# Designing a minibinder against a bacterial nucleotidyltransferase domain-containing protein

Target sequence: MNSWMQRLVDGARKILPEGYGLYLFGSRAAGGGADSDYDLGVDGPVPLPAGVMTRLEEMGDALPTLAKLDWVDLRRVQAGFREACLRGAVRLG

Starting binder sequence: SRAEFLLRAAEVAVSLLRAGAARSEVEAMVREAVSDEDTDVLIHFIKAVLRRPGGGLEDRSFFRRAAEEGIRALAEGRSPAAVLKRLI

The two are predicted to dock like this:
Amino acid sequence: MNSWMQRLVDGARKILPEGYGLYLFGSRAAGGGADSDYDLGVDGPVPLPAGVMTRLEEMGDALPTLAKLDWVDLRRVQAGFREACLRGAVRLG
Amino acid sequence: SRAEFLLRAAEVAVSLLRAGAARSEVEAMVREAVSDEDTDVLIHFIKAVLRRPGGGLEDRSFFRRAAEEGIRALAEGRSPAAVLKRLI
């Protein structure tokens, strides 16, 4: 795990409520190319409380990387899409 | 100076990215060219410049001062990201 990815996981742990997981999904989870975006899924019992996604995005913007981070609350997408994302996902924290 | 080096490195990186170079390749070049702590400042400097429409780093005294403030922030244990995003 690269150094900014460890900072991502640590920062997300401080922001996410108890019972929420952080996942990498999409092409990078499937071994995709180095220039693919990082698709970051958050999954818990209900959708994230207001403001939490903004805090995650702000934390991500502060990481020392040019990589693009795409955040998704998996409880705010269609259930079939959530299931597909989680099926191939790597849990980060 | 350290700030002047970061300014020149940022000029190259921004030019490459606007010409369509892969983000991962430019980042790798940056990490090979500077120390880990300077990488933090340089990455956030590049990101701040890229948010500006179309321009390069033509106002060199302004951007040198911004680089100096980013370096100072890091030395003081503050985030270069927040400082550079505000200044640039």

Every structure and every verdict on binding below was predicted by computer, not measured.

## Round 1: Ala22Pro and Val83Thr

Binder Ala22, in a loop, grazed target Asp35, while Val83 in helix 5 had no lasting contact with the target. With both swaps, the design ranked about level with the start, which stayed in place. Pro22 rested more fully against Asp35 and Thr83 remained out of contact, so the small gain in packing apparently counted for little.

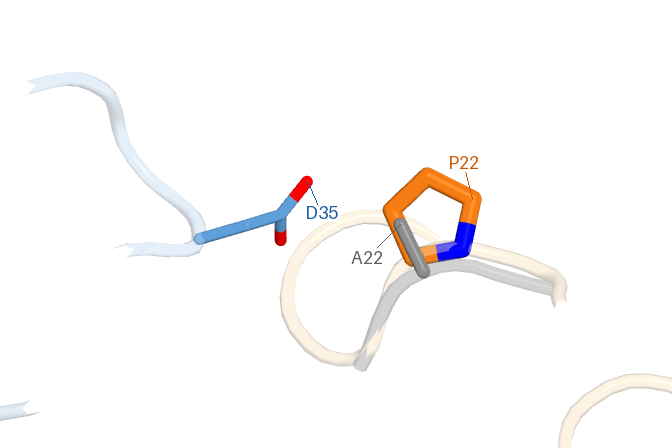
Ala22Pro beside target Asp35, with the old side chain in gray, the new one in orange and target residues in blue. The close-ups each come from a single predicted structure, whose polar contacts are dashed; the discussion ignores those that don't recur across predictions.

## Round 2: Asp40Asn and Ile43Val

In binder helix 3, Asp40 lay against target Pro64, and Ile43 covered Pro64, Thr65 and Leu66. The ranking hardly moved, and the starting design was kept. Both new residues held the same partners, suggesting that this packing needed neither the charge at 40 nor the extra carbon of isoleucine.

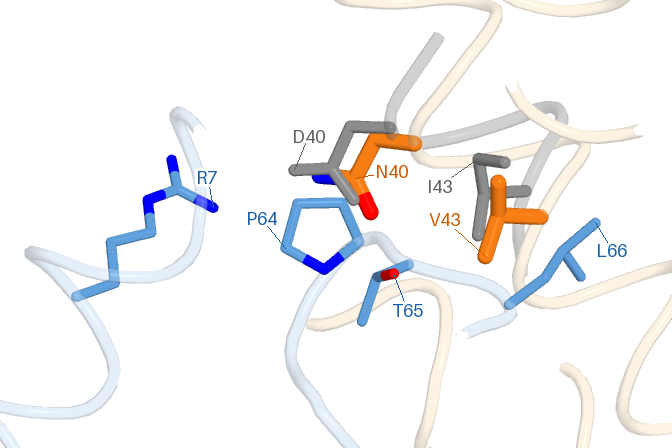
Ile43Val and Asp40Asn with target Arg7, Pro64, Thr65 and Leu66.

## Round 3: Arg23Glu and Ile43Met

Arg23, in binder helix 2, leaned on target Leu66 and Lys68, despite sharing the lysine's positive charge. Ile43 sat on the target's Pro64 to Leu66 stretch. By the model, the variant was far less likely to bind, and it was dropped.

No reliable bound arrangement emerged. Glutamate might have been expected to attract Lys68, but it offers less chain for packing, and flexible methionine may fit differently from a branched residue. Either swap could have been responsible.

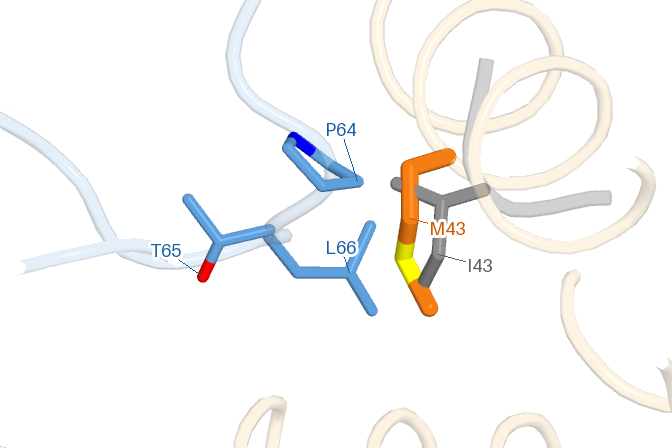
Ile43Met with target Pro64, Thr65 and Leu66.

## Round 4: Ala22Lys and Ile46Phe

Binder Ala22 only brushed target Asp35, and Ile46 in helix 3 pressed against target Leu66. This pair ranked far below the starting design and was discarded. The model could not place the binder with confidence. A rigid ring at 46 may have crowded Leu66, although a role for the lysine could not be excluded.

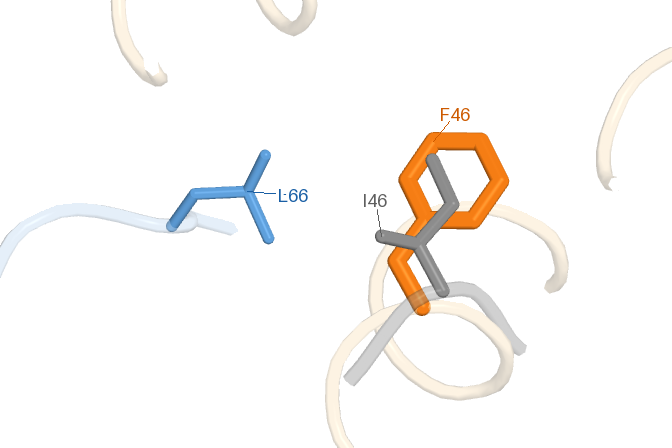
Ile46Phe next to target Leu66.

## Round 5: Val12Glu and Asp40Glu

Val12, in binder helix 1, made no persistent target contact, and Asp40 rested on target Pro64. The new design ranked higher and became the best design so far.

Glu40 stayed on Pro64 and added a salt bridge to target Arg7, while Glu12 remained away from the target. Glutamate is one carbon longer than aspartate, which plausibly brought its charge within reach of the arginine. That was the likelier source of the gain, though the swaps were not tested apart.

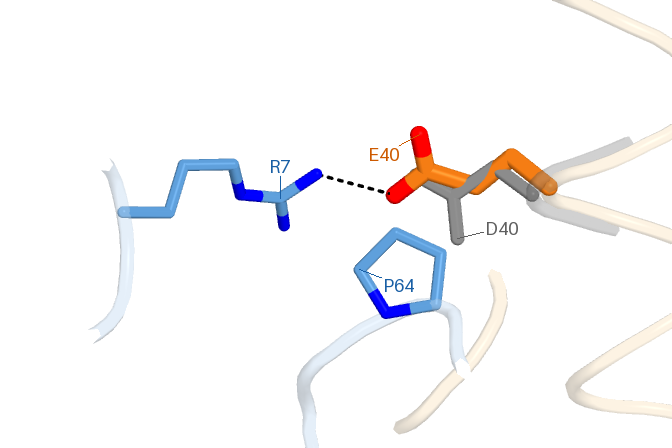
Asp40Glu with target Arg7 and Pro64.

## Round 6: Arg23Phe and Ile46Met

Binder Arg23 and Ile46 both touched target Leu66, with the arginine also lying along Lys68. The model judged the result less likely to bind than the round 5 design, which was retained.

Phe23 met target Asp35, Leu66 and Ala67 but left Lys68, and Met46 still reached Leu66. However, binder Val26 and Glu27 lost their packing against Leu66. The new shapes seemed to disturb the fit around that leucine, even though both were hydrophobic.

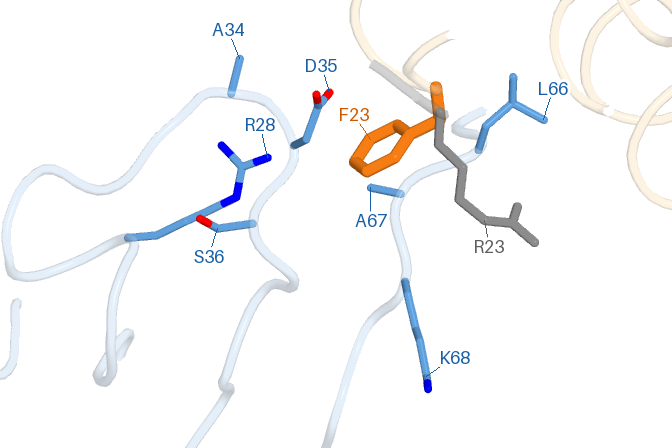
Arg23Phe with target residues including Asp35, Leu66, Ala67 and Lys68.

## Round 7: Phe5Thr and His44Leu

Binder Phe5, in helix 1, had no regular partner on the target. His44, in helix 3, touched target Ala62 and hydrogen-bonded to its backbone. The variant was more likely to bind, by the model, and took over as the best design so far.

Leu44 gave up the hydrogen bond but lay against both Ala62 and Pro64. These nonpolar residues may have suited a leucine better than a polar ring. Thr5 made no lasting contact, though an indirect contribution remained possible.

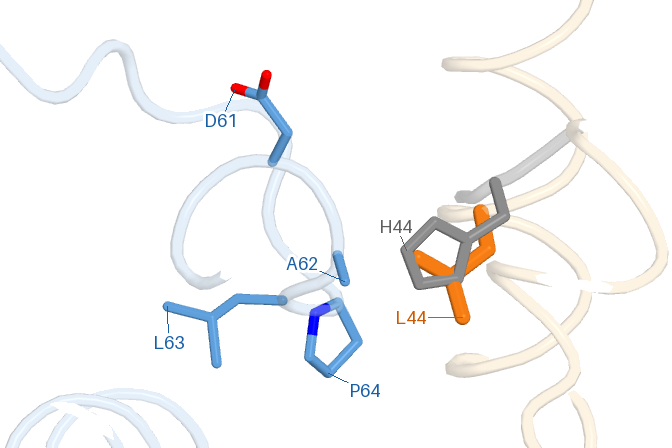
His44Leu with target Asp61, Ala62, Leu63 and Pro64.

## Round 8: Glu40Arg and Lys47Phe

Binder Glu40 paired with target Arg7 and touched Pro64. Lys47, also in helix 3, hydrogen-bonded to the backbone of target Asp61, Leu63 and Thr65. The ranking fell steeply, so the round 7 design stood.

The prediction yielded no trustworthy complex. Arginine at 40 would put a positive charge near Arg7, and a phenylalanine side chain cannot donate hydrogen bonds to backbone oxygens. Either change could explain the fall.

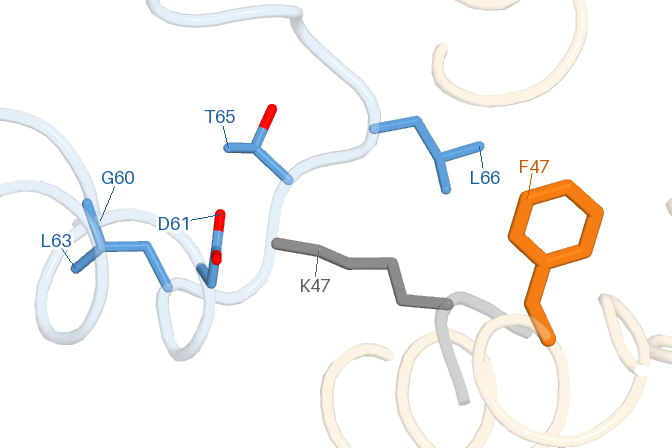
Lys47Phe, overlaid on the earlier design's pose, with target Gly60, Asp61, Leu63, Thr65 and Leu66.

## Round 9: Ala22Pro and Ala82Glu

Binder Ala22 skimmed target Asp35, and Ala82 in helix 5 lacked any consistent contact. The design was about as likely to bind, by the model, and neither swap was carried forward. Pro22 only skimmed Asp35 too, and Glu82 found no partner. As in round 1, proline appeared to be tolerated without helping.

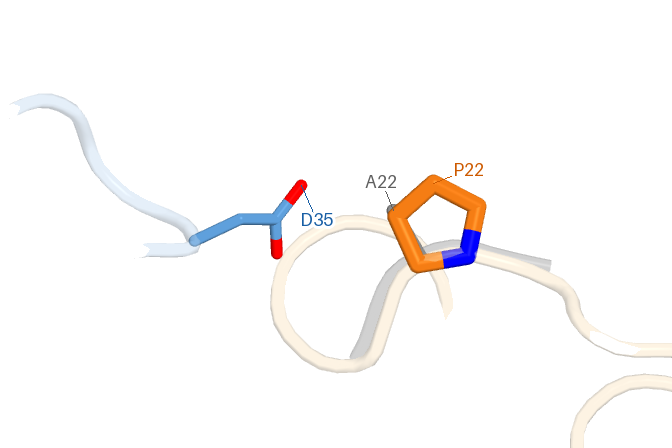
Ala22Pro beside target Asp35.

## Round 10: Arg8Glu and Ala67Val

Neither binder Arg8, in helix 1, nor binder Ala67, in helix 4, was in steady contact with the target. The pair ranked higher, and this became the best design so far. Glu8 and Val67 also stayed off the target, so contacts did not explain the gain. An effect on the binder's own fold or charge was possible.

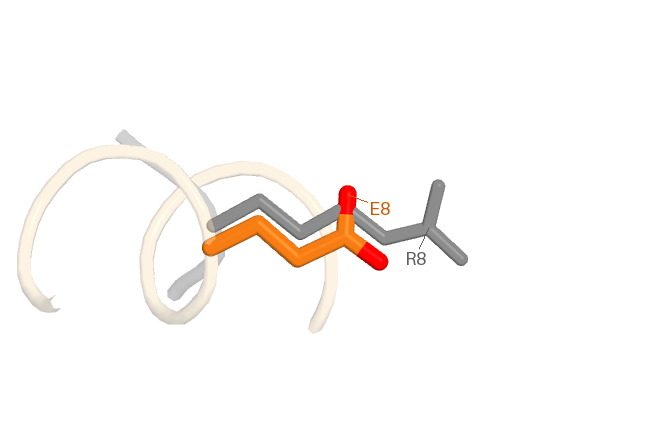
Arg8Glu, with no target residue near enough to be drawn.

## Round 11: Ile46Val and Lys47Ile

Binder Ile46 sat against target Leu66, and Lys47 bonded to the backbone of Asp61, Leu63 and Thr65. By the model, binding became much less likely, and the round 10 design was kept.

Val46 scarcely reached Leu66. Ile47 did contact it, as did binder Leu17, but the lysine's hydrogen bonds were gone. The added hydrophobic contact apparently could not make up for the lost bonds and the looser fit at 46.

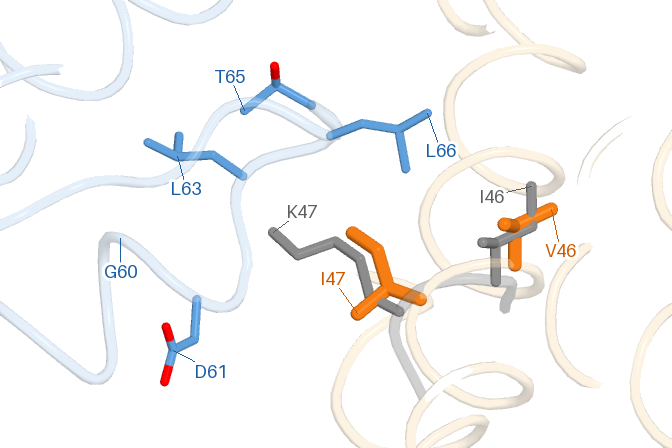
Lys47Ile and Ile46Val with target Gly60, Asp61, Leu63, Thr65 and Leu66.

## Round 12: Arg23Gln and Lys47Val

In the best design so far, Arg23 lay on target Leu66 and Lys68 and hydrogen-bonded to the Leu66 backbone. Binder Lys47 held the backbone of Asp61, Leu63 and Thr65. This variant ranked much lower and was set aside.

Gln23 still touched Leu66 and made a backbone hydrogen bond with target Asp35, but lost the arginine's other contacts. Val47 merely grazed Thr65 and Leu66. Every variant lacking Lys47 had fallen sharply, which pointed to its amine as an anchor, although it was never swapped alone.

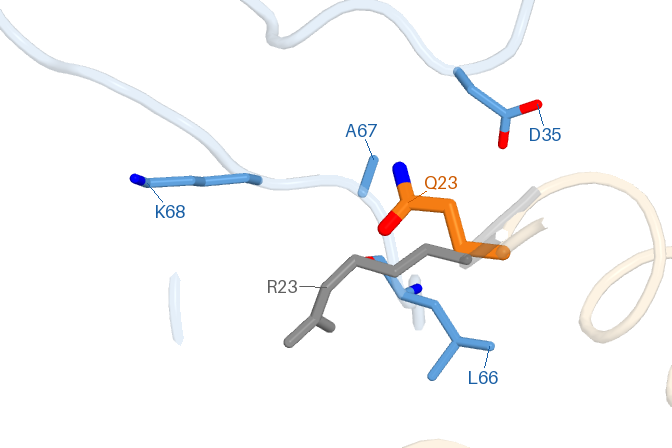
Arg23Gln with target Asp35, Leu66, Ala67 and Lys68.

## Round 13: Glu27Gln and Ile43Phe

Glu27, in binder helix 2, lay against target Thr65 and Leu66, hydrogen-bonding to Thr65 and to the Leu66 backbone. Ile43 spanned Pro64, Thr65 and Leu66. The model rated the pair far less likely to bind, and it was not adopted.

Gln27 kept those hydrogen bonds, but neither new residue packed against Thr65. Binder Lys47 gained contact with Leu66, while Arg23 lost its packing there and Arg31 lost a hydrogen bond to the Pro64 backbone. The bulky ring may have shifted the target loop, though the lost charge at 27 could also have mattered.

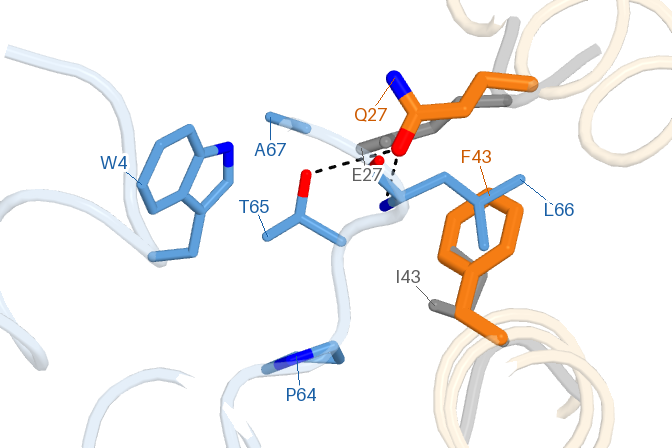
Glu27Gln and Ile43Phe with target Trp4, Pro64, Thr65, Leu66 and Ala67.

## Round 14: Glu27Tyr and Ser79Tyr

Binder Glu27 gripped target Thr65 and Leu66, whereas Ser79, in a loop, just brushed Ala62. The result ranked lower, leaving the round 10 design in place.

Tyr79 settled on Ala62 and hydrogen-bonded to its backbone, but Tyr27 lost the glutamate's bonds and hardly touched Leu66. Binder Leu17 reached Leu66, yet Ile46 left it, Arg23 left Lys68 and Arg31 released the Pro64 backbone. Gains at the edge seemed unable to offset losses at the center.

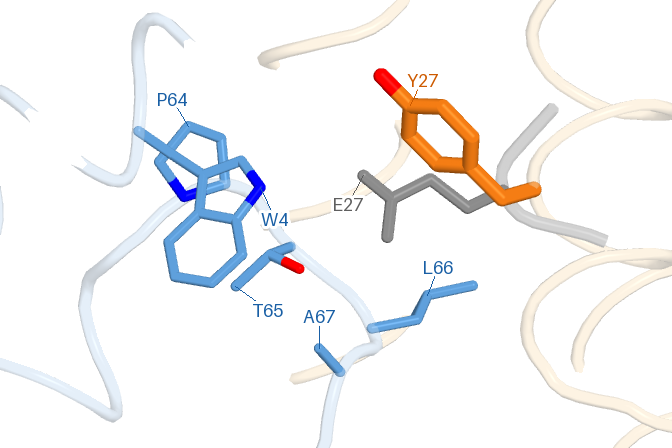
Glu27Tyr with target Trp4, Pro64, Thr65, Leu66 and Ala67.

## Round 15: Ala22Leu and Leu44Val

Binder Ala22 made glancing contact with target Asp35, and Leu44 covered Ala62 and Pro64. With these swaps the design was less likely to bind, by the model, and was dropped.

Leu22 rested on Asp35 and binder Lys47 picked up contact with Leu66, but Val44 only brushed Ala62, Leu63 and Pro64. Valine was probably too short for this patch, though Leu22 may have contributed to the decline.

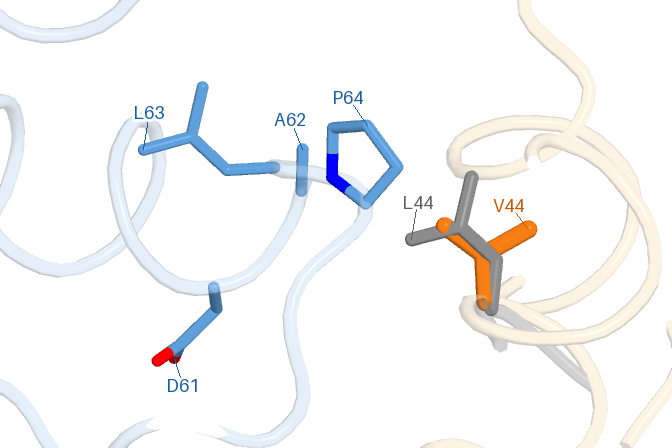
Leu44Val with target Asp61, Ala62, Leu63 and Pro64.

## Round 16: Ser24Asn and Arg31Ala

In binder helix 2, Ser24 touched target Ala34 and hydrogen-bonded with Asp35, while Arg31 bonded to the Pro64 backbone. The ranking was essentially unchanged, and the best design so far remained.

Asn24 lay against Ala34 and Asp35 without the hydrogen bonds, and Ala31 lost touch with the target. Those bonds may have been worth little, perhaps because water competes well for polar groups at an interface's rim.

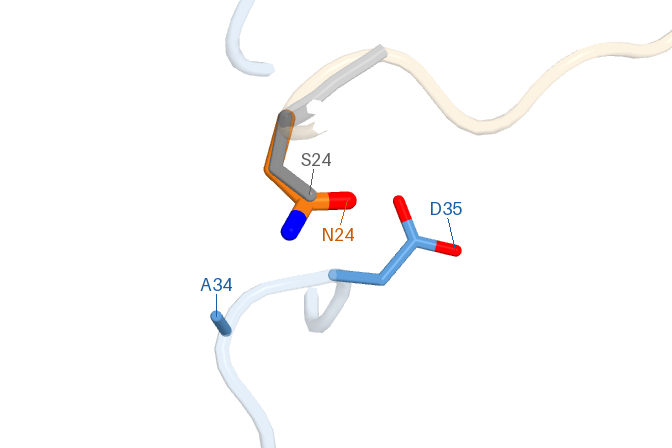
Ser24Asn with target Ala34 and Asp35.

## The final design and what the target wants

The round 10 design was the best overall and ranked far above the start, with a confidently predicted interface. It carried Phe5Thr, Arg8Glu, Val12Glu, Asp40Glu, His44Leu and Ala67Val.

Final binder sequence: SRAETLLEAAEEAVSLLRAGAARSEVEAMVREAVSDEDTEVLILFIKAVLRRPGGGLEDRSFFRRAVEEGIRALAEGRSPAAVLKRLI

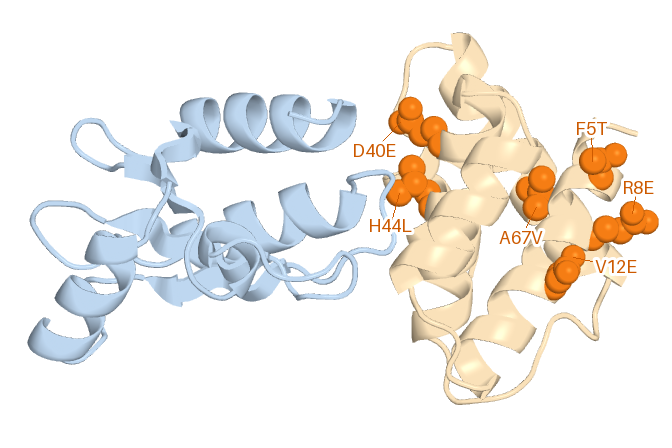
The final complex, with the target in pale blue, the binder in pale orange and side chains that differ from the start as orange spheres.

The predictions favored a binder whose helices 2 and 3 closely fitted the target's stretch from Asp61 to Lys68. Target Leu66 was central, enclosed by binder Arg23, Val26, Glu27, Ile43 and Ile46. Branched aliphatic residues suited this site: isoleucine or valine at 43, and isoleucine at 46. Leucine at 44 covered target Ala62 and Pro64, with binder Ala81 also touching Ala62.

Among polar contacts, the model favored lysine at 47 for the target's backbone oxygens, glutamate at 27 for Thr65 and the Leu66 backbone, arginine at 23 along Leu66 and Lys68, and glutamate at 40 to reach Arg7. Binder positions 24 and 31 looked more forgiving, as did proline at 22.

Since swaps always came in pairs, each preference remained an inference. The predictions argued against replacing Arg23 or Glu27, putting a hydrophobic residue at 47 or arginine at 40, shortening 44 or 46, and placing methionine or phenylalanine at 43 or 46.